Shaping a nanobody against a rhodanese-like protein

The target is a rhodanese-like domain-containing protein from Sphingomonadales, possibly one domain of it: MPRLLSLTLALALATLAAAQTAAAQPANPQIDYGAFVKLAQQLEPVRAAHRLPWVEFARRARADGALLLDARSERAFNLGHIRGAVNLPFSDFTEAALRDAIGADRGRPIYIYCNNNFTDNRAPVVTKRIDMALNIPTFVNLHGYGYANVWELADLVSTAQLGPDWVANAG

The starting binder is a nanobody (VHH): QVQLVESGGGLVQVGGSLRLSCVVSGSISSRATFGWYRQAPGKRREMVADIYSGGSTDYAGSVKGRFTISRDNAKKTSYLQMNNVKPEDTGVYYCRLNSSRSYWGQGTQVTVSS

Computed backbone of the complex, before any changes:
């Protein structure tokens, strides 16, 4: 009996030691990488159903109560943006900032676009890597904060094609 | 509760200038857009100018180069400077605040006379 007890105790100490070496850096309880991955995977088919061609996108975005959200930098927005857009840079997303920009109605229709909706590929709409297009994290983040009525511009257009719907400033 | 009050309307001669003000009371989004709209008798309300939270501006083609929209965020106020006014600028001018919803003022009359 003492050898079986010693083996079971030695195994328990070995597993505890292995657990301590595996956790060399403490977990940050304010970051959940796995939850983000799950959410993005779950949202892929939702996003596919929430894409709009330009004409319908623009029509809905102009309706009273809608929000046309531009999550690009303030500098890019000030140089050019879709008419009627509200700028909240993606890096500024917090519960409070989103509530300030969107309001209390979690069902408010939100319309998003980014640089990769434009063929221009110059300031203020320089093309990003296709797997890094800003609409991707914006869509996921809005859902994560509880804003699910989100619609993405589907089309690839030029600022010239938008014509009067594109607000251009010299900067 | 959010309320918008326009002021500065009145009679102005062709080629003259006028400055409209819109003061907002209540809590508003820091990302809100101020706009000025106008309506002539028998016409639809039309956009005149918008100013976005970062200072970007947008003008109707009929007023571009003659009107200037500005905002003072500390005073929660928007201004519309109307220069070189024309008879077709006559109408009721409404302040709009696009925030969690659209808010409208009661309007101020502008009359351009020769």
């Amino acid at each position: 009996m003492p050898r079986l007890l010693s083996l079971t105790l030695a195994l328990a100490l070995a597993t505890l030691a292995a657990a301590q070496t595996a956790a060399a850096q403490p977990a940050n309880p304010q970051i959940d990488y796995g939850a983000f991955v799950k959410l993005a995977q779950q949202l892929e088919p939702v996003r596919a159903a929430h894409r709009l061609p330009w004409v319908e996108f623009a029509r809905r975005a102009r309706a009273d109560g809608a929000l046309l959200l531009d999550a690009r930098s303030e500098r890019a927005f000030n140089l050019g943006h879709i008419r009627g857009a509200v700028n909240l840079p993606f890096s500024d997303f917090t519960e409070a900032a989103l509530r300030d920009a969107i309001g209390a109605d979690r069902g408010r229709p939100i319309y998003i676009y980014c640089n990769n909706n434009f063929t221009d590929n110059r300031a203020p709409v320089v093309t990003k890597r296709i797997d890094m297009a800003l609409n991707i994290p914006t869509f996921v983040n809005l859902h994560g904060y509880g804003y699910a009525n989100v619609w993405e511009l589907a089309d690839l257009v030029s600022t010239a094609q938008l014509g009067p719907d594109w607000v251009a400033n010299a900067g | 509760q959010v309320q918008l009050v326009e002021s500065g309307g009145g009679l102005v001669q062709v080629g003259g200038s006028l400055r409209l003000s819109c003061v907002v009371s209540g809590s508003i989004s820091s990302r809100a857009t101020f706009g000025w709209y106008r309506q002539a008798p028998g016409k639809r309300r039309e956009m005149v100018a918008d100013i976005y939270s970062g200072g970007s501006t947008d003008y109707a083609g009929s007023v571009k180069g003659r009107f200037t929209i500005s905002r003072d965020n500390a005073k929660k106020t928007s201004y519309l400077q109307m220069n070189n006014v024309k008879p077709e600028d006559t109408g009721v001018y409404y302040c709009r605040l696009n925030s969690s919803r659209s808010y409208w003022g009661q309007g101020t009359q502008v009359t351009v006379s020769s």

Residues are numbered sequentially along each chain, without an antibody numbering scheme. All structures and outcomes here are computed, and none has been measured in a laboratory.

The site on the target combines helical residues (Phe77, Asn78, Asp100, Ala101), strand residues (His81, Val86, Asn87, Val167) and loop residues (Asp64, Arg83, Gly84, Arg108). The nanobody's CDR1 faces the target's Asp100 and Ala101, CDR2 covers the patch around His81, and CDR3 reaches Asp64 and Arg108. Each round swaps one or two binder residues in the reference, the best design so far.

1. The first swap is Y52L. In CDR2, Tyr52 rests against the target's Phe77, His81, Gly84 and Ala85 and hydrogen-bonds to the Gly84 backbone. The variant is predicted to bind far more weakly, and it cannot be placed reliably on the target. Leucine is hydrophobic but has neither a flat ring nor a hydroxyl, so this patch probably needs more than a greasy side chain.

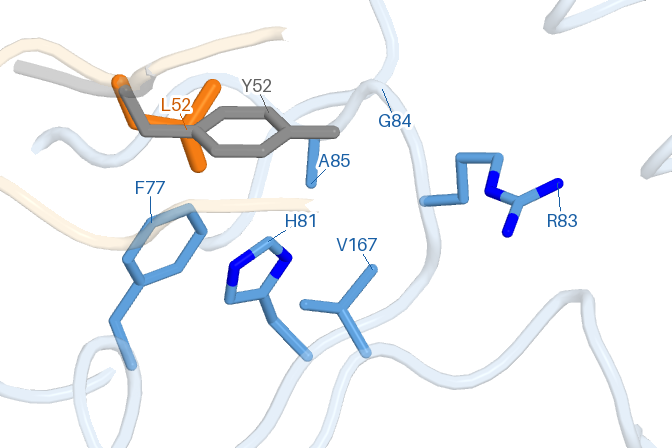
Y52L laid onto the earlier design's pose near target Phe77, His81 and Gly84, with the old side chain gray, the new one orange and target residues blue. In every panel, a dashed line is a polar contact in that particular model; the description keeps to bonds found in a majority of the models.

2. T57S removes a methyl group from a CDR2 residue that only grazes the target's Val167 and Asn169. It comes out behind in the prediction. Ser57 grazes the same pair, but neighboring Ser56 loses its hydrogen bonds to the target's His81 and Asn169 and leans on Asn78 instead. The branched threonine may help hold the loop in shape.

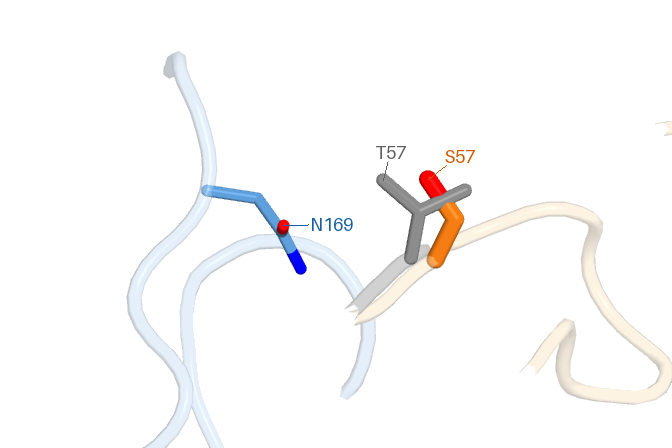
T57S beside target Asn169.

3. R31G and Y52H come together. Arg31, in CDR1, forms a salt bridge with the target's Asp92, hydrogen-bonds to the Asn87 backbone and touches Ala101, while Tyr52 covers the Phe77 patch. The result is a large predicted loss, with no dependable model of the complex. Glycine removes the arginine side chain, and histidine lacks tyrosine's reach, so either could be responsible.

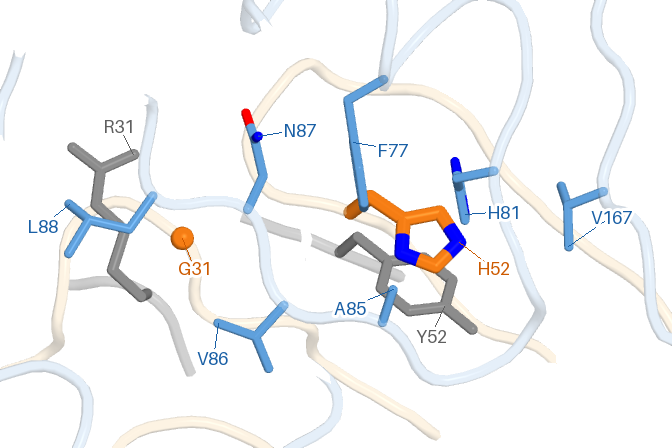
R31G and Y52H with target Phe77, His81, Asn87 and Leu88.

4. D58Y replaces a CDR2 aspartate that pairs with the target's Arg83 and lies against Val167. The swap is predicted to diminish binding sharply, leaving the binder's position uncertain. Tyrosine cannot form the salt bridge and needs much more room, and both features probably count against it.

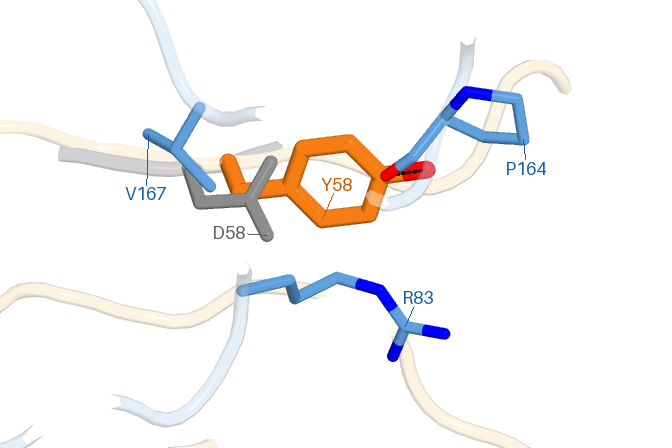
D58Y near target Arg83, Pro164 and Val167.

5. S99W and S100Y put two aromatic rings into CDR3. The backbone of Ser99 hydrogen-bonds to the target's Arg108, and Ser100 brushes Ile102, Gly103 and Arg108. This design falls far behind in the prediction, and no trustworthy binding arrangement emerges. A loop that binds through its backbone must come close, which one or both rings may prevent.

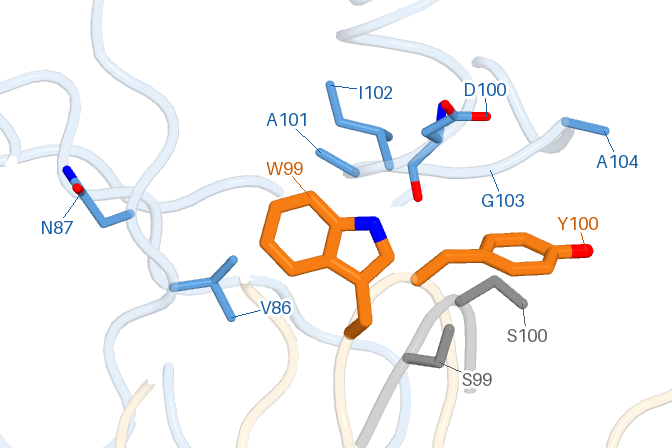
S99W and S100Y near target Val86, Asp100, Ala101 and Ile102.

6. This round combines R31T and D58R, changing the residues that form salt bridges with the target's Asp92 and Arg83, respectively. Predicted binding is much weaker, and the complex cannot be modelled with confidence. Threonine is short and uncharged, and the new arginine would bring a positive charge toward the target's Arg83. The two effects cannot be separated.

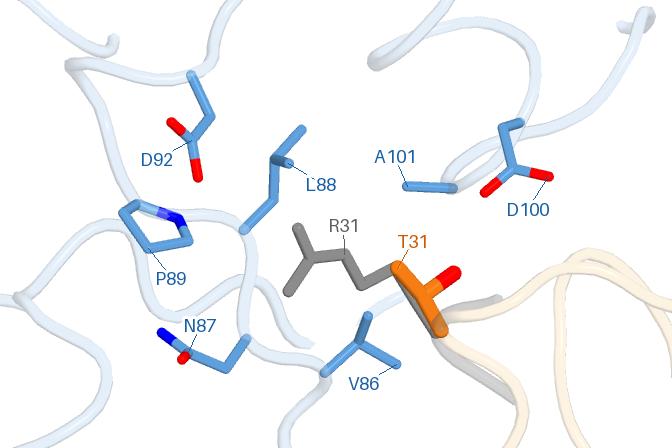
R31T laid onto the earlier design's pose near target Asn87, Asp92 and Ala101.

7. S99G and S100A trim the two CDR3 serines, of which only Ser99 hydrogen-bonds to the target's Arg108. The variant is predicted to bind more tightly and becomes the reference. The backbones of both Gly99 and Ala100 now bond to that arginine, and the Gly54 backbone bonds to the target's Asn78. Some contacts go, including the bonds from Ser56 to the target's Asn169 and from Ser102 to its Asp64. Smaller residues may let the loop settle against Arg108, though the credit belongs to the pair.

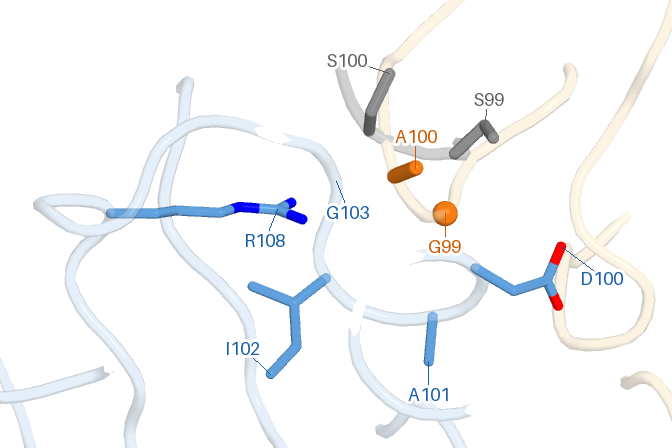
S99G and S100A near target Asp100, Gly103 and Arg108.

8. S29T and R31S both alter CDR1. Ser29 hydrogen-bonds to the side chain and backbone of the target's Asp100, and Arg31 reaches its Asp92 and Ala101. A large predicted loss follows. Thr29 still touches that Asp100 but no longer bonds to it, and neighboring Ser30 loses its bonds there too. Ser31 makes only faint contacts and no salt bridge. The loop's polar network appears to unravel, through either swap or both.

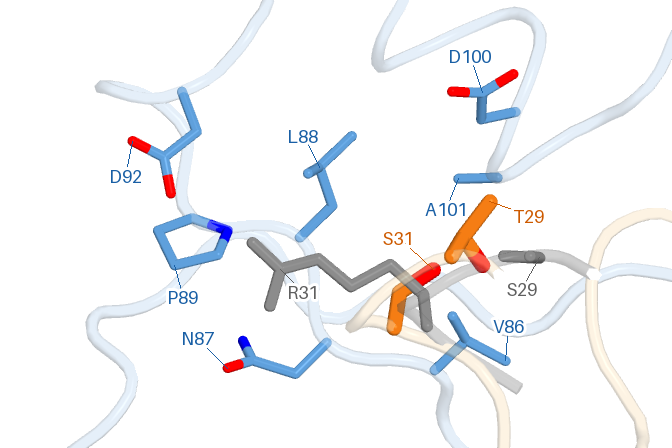
S29T and R31S with target Asn87, Asp92, Asp100 and Ala101.

9. S29A, alone, removes the hydroxyl from the serine bonded to the target's Asp100. The design is predicted to bind much more weakly. Ala29 hardly meets the aspartate, and Arg31 loses its contact with the target's Ala101. Since threonine also failed to make the bonds in round 8, the position seems to need a hydroxyl on a small, unbranched side chain.

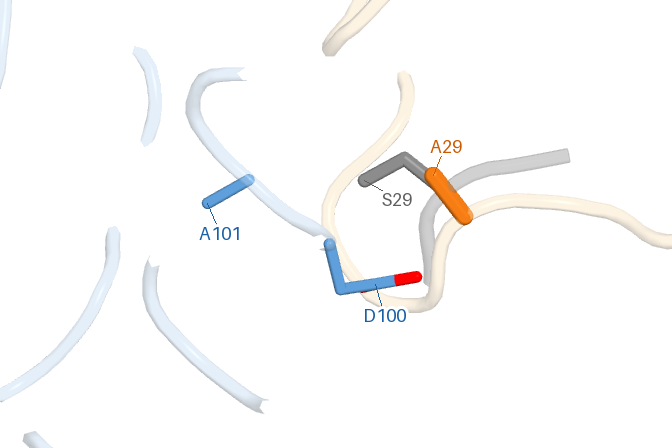
S29A beside target Asp100 and Ala101.

10. T33V is paired with G99Q. Thr33, in CDR1, skims the target's Ala85, and Gly99 offers its backbone to the target's Arg108. The pair comes out far behind in the prediction. Val33 only skims the target's Ala85 and Val86, Gln99 loses the backbone bond, and CDR2 loses its bonds to the target's Asn78 and His81. Glutamine may displace CDR3, but valine's share is unknown.

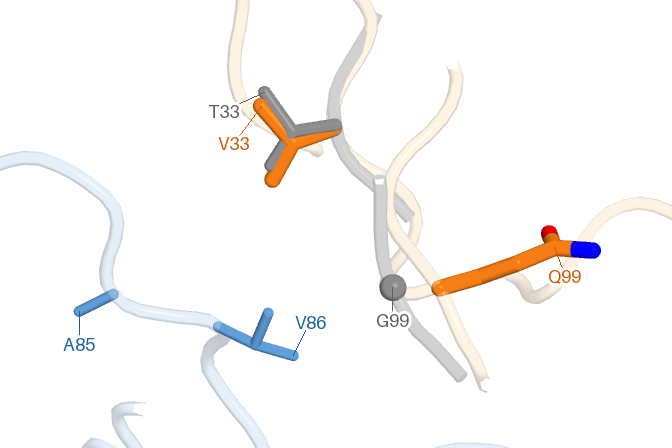
T33V and G99Q near target Ala85 and Val86.

11. R31V and A100Q change the arginine paired with the target's Asp92 and the alanine whose backbone bonds to the target's Arg108. Together they are predicted to diminish binding greatly. Val31 sits against the target's Val86 and Ala101. Gln100 bonds to the backbone of the target's Arg99 and Asp100 and touches Gly103. These new contacts apparently fail to repay the lost salt bridge and Arg108 bond.

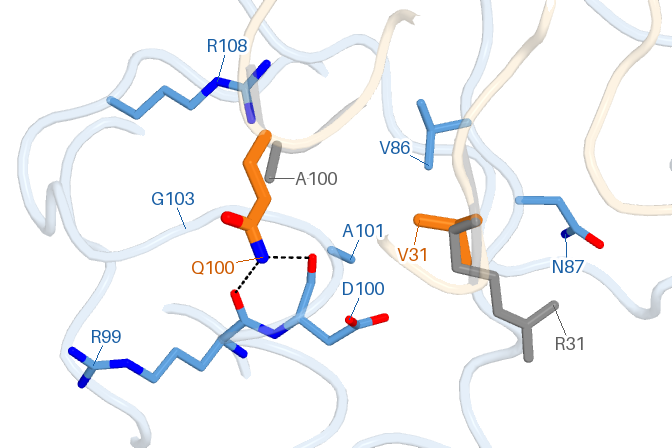
R31V and A100Q with target Val86, Arg99, Asp100 and Arg108.

12. Next come S56E and A100I. Ser56 hydrogen-bonds to the target's His81, and Ala100 to its Arg108. The predicted loss is large, and the binder finds no reliable placement. Glutamate adds length and charge to CDR2, while isoleucine adds branched bulk to CDR3. Either might crowd a close contact.

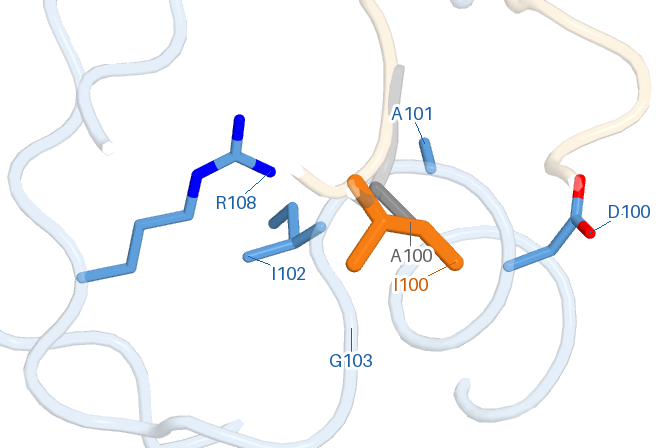
A100I near target Ala101, Ile102 and Arg108.

13. T33I gives a longer, nonpolar side chain to the CDR1 position that skims the target's Ala85. It is predicted to boost binding and joins the reference. Ile33 now presses on the target's Gly84, although the CDR2 bonds to Asn78 and His81 disappear. Glycine leaves the target surface open, and isoleucine probably fills space there that neither threonine nor the valine of round 10 reaches.

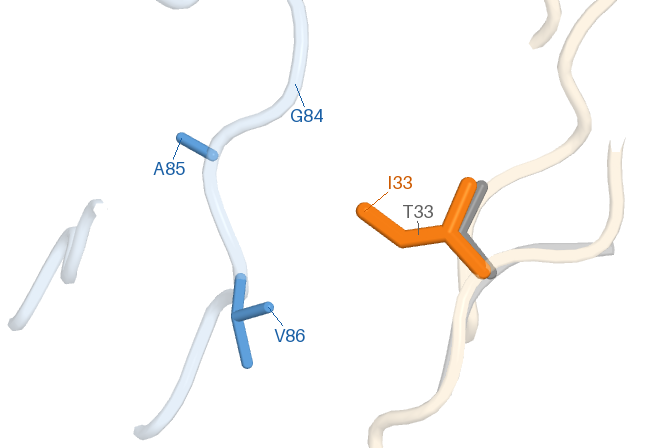
T33I against target Gly84, Ala85 and Val86.

14. This round joins I28V and G99L. Ile28, in CDR1, lightly contacts the target's Asp100, and Gly99 bonds to its Arg108. The variant is predicted to bind more weakly. Leu99 keeps that bond and nestles against the target's Val86, Asp100 and Ala101, while Val28 makes no lasting contact. Ser29 and Ser30, however, each lose a bond to the target's Asp100. Either swap could have shifted CDR1, at a cost that seems to outweigh the added packing.

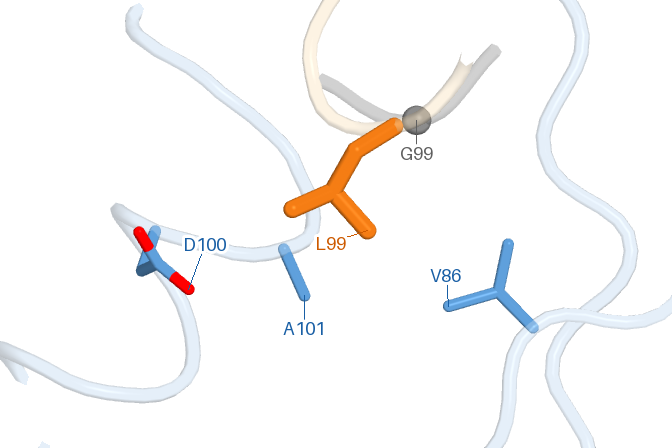
G99L near target Val86, Asp100 and Ala101.

15. Y52K and Y59L replace two CDR2 tyrosines. Tyr52 lies on the target's Phe77, His81 and Gly84, whereas Tyr59 just brushes Arg83. The prediction puts the variant far behind, without a credible bound structure. Flexible, charged lysine is probably a poor substitute for a ring on this patch, in line with round 1, although Y59L may contribute.

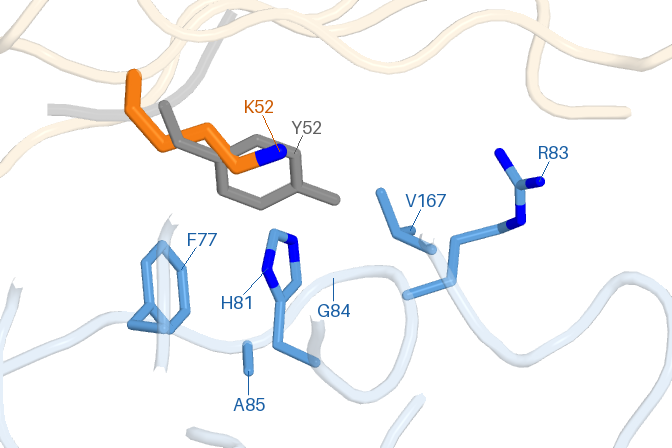
Y52K near target Phe77, His81, Arg83 and Gly84.

16. R31Y accompanies G99I. In the reference, Arg31 engages the target's Asn87, Asp92 and Ala101, and Gly99 bonds to its Arg108. Binding is predicted to weaken greatly. Tyr31 lies against the target's Leu88, Asp100 and Ala101, Ile99 meets Val86 while keeping the Arg108 bond, and CDR2 gains hydrogen bonds. Losing arginine's polar contacts may matter, but the contacts alone do not explain so large a drop.

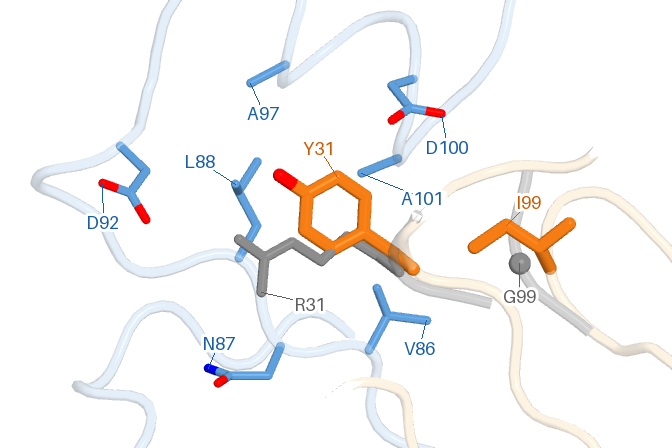
R31Y and G99I with target Val86, Leu88, Asp92 and Asp100.

17. G54Y adds a ring where CDR2 passes lightly over the target's Glu74 and Asn78. The result is a predicted loss. Tyr54 makes broad contact with the target's Glu74, Phe77, Asn78 and Asn87, and the binder gains contacts at Arg83 and Asp64, though Arg31 leaves the target's Ala101. The contacts give no clear cause, but the turn may depend on glycine's backbone freedom.

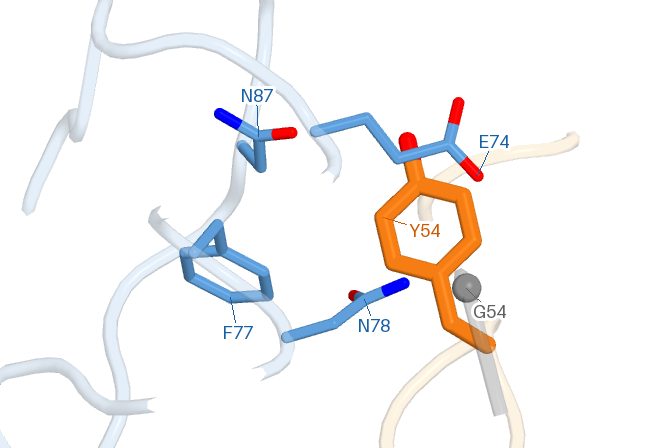
G54Y among target Glu74, Phe77, Asn78 and Asn87.

18. G55D in CDR2 and N98H in CDR3 change two residues that have no persistent contact with the target. The variant comes out ahead in the prediction, and both swaps are kept. Asp55 still makes no lasting contact, while His98 lightly touches the target's Asp64, Ala66, Leu67, Gly84, Val86 and Arg108. Framework Met47 now meets the target's Arg83, and Ser102 lies against its Asp64 and bonds to the backbone there. Histidine may fill a gap and aspartate may steady the turn, but neither is tested alone.

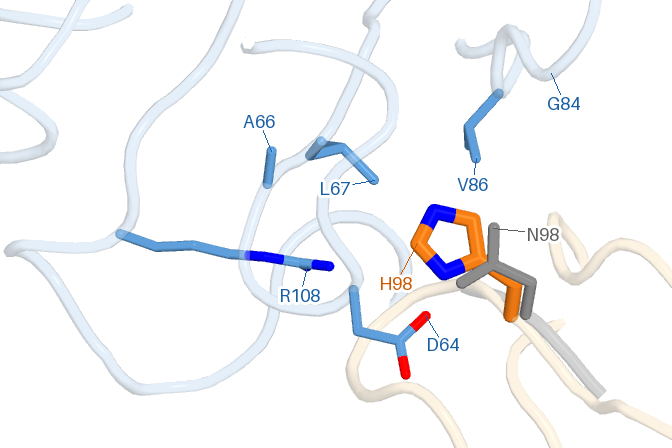
N98H among target Asp64, Ala66, Leu67, Gly84, Val86 and Arg108.

The best design overall carries T33I, G55D, N98H, S99G and S100A. It is predicted to bind far more tightly than the starting nanobody, with a confidently modelled interface: QVQLVESGGGLVQVGGSLRLSCVVSGSISSRAIFGWYRQAPGKRREMVADIYSGDSTDYAGSVKGRFTISRDNAKKTSYLQMNNVKPEDTGVYYCRLHGARSYWGQGTQVTVSS

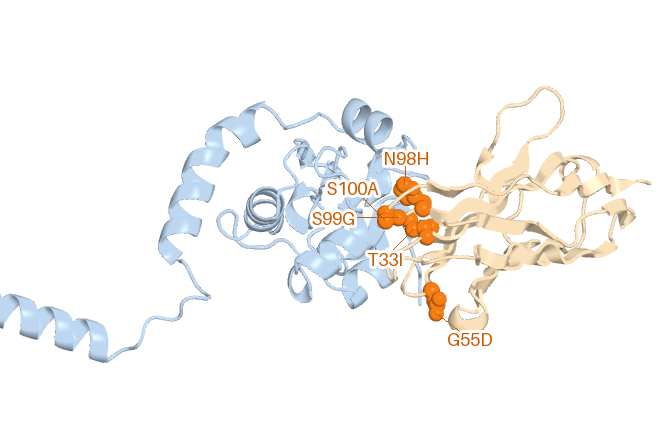
The whole final complex, with the target pale blue, the binder pale orange and side chains that differ from the start as orange spheres.

The predictions favor a binder that combines precise polar contacts with modest hydrophobic filling. In CDR1, Ser29 and Ser30 should hydrogen-bond to the target's Asp100, and Ile33 should cover its Gly84 and Val86. Arg31 is worth keeping for the target's Asn87 backbone and Ala101, although its salt bridge is absent from the final model and it is never swapped alone. In CDR2, the predictions favor aromatic Tyr52 on the target's Phe77, His81 and Gly84, small polar Ser56 at His81, and acidic Asp58 opposite Arg83, supported by Gly54 and Thr57. In CDR3, they favor small residues at positions 99 and 100, whose backbones bond to the target's Arg108, while Arg96, Ser102 and framework Trp104 surround its Asp64. His98 and Asp55 are favored as a pair.

The changes to avoid are those that remove the Ser29 hydroxyl, the Tyr52 ring or the Asp58 charge, or that put bulk at binder positions 54, 99 or 100, though the evidence for the last two comes from paired swaps. In these predictions, extra contact area seldom makes up for disturbing the polar contacts already in place.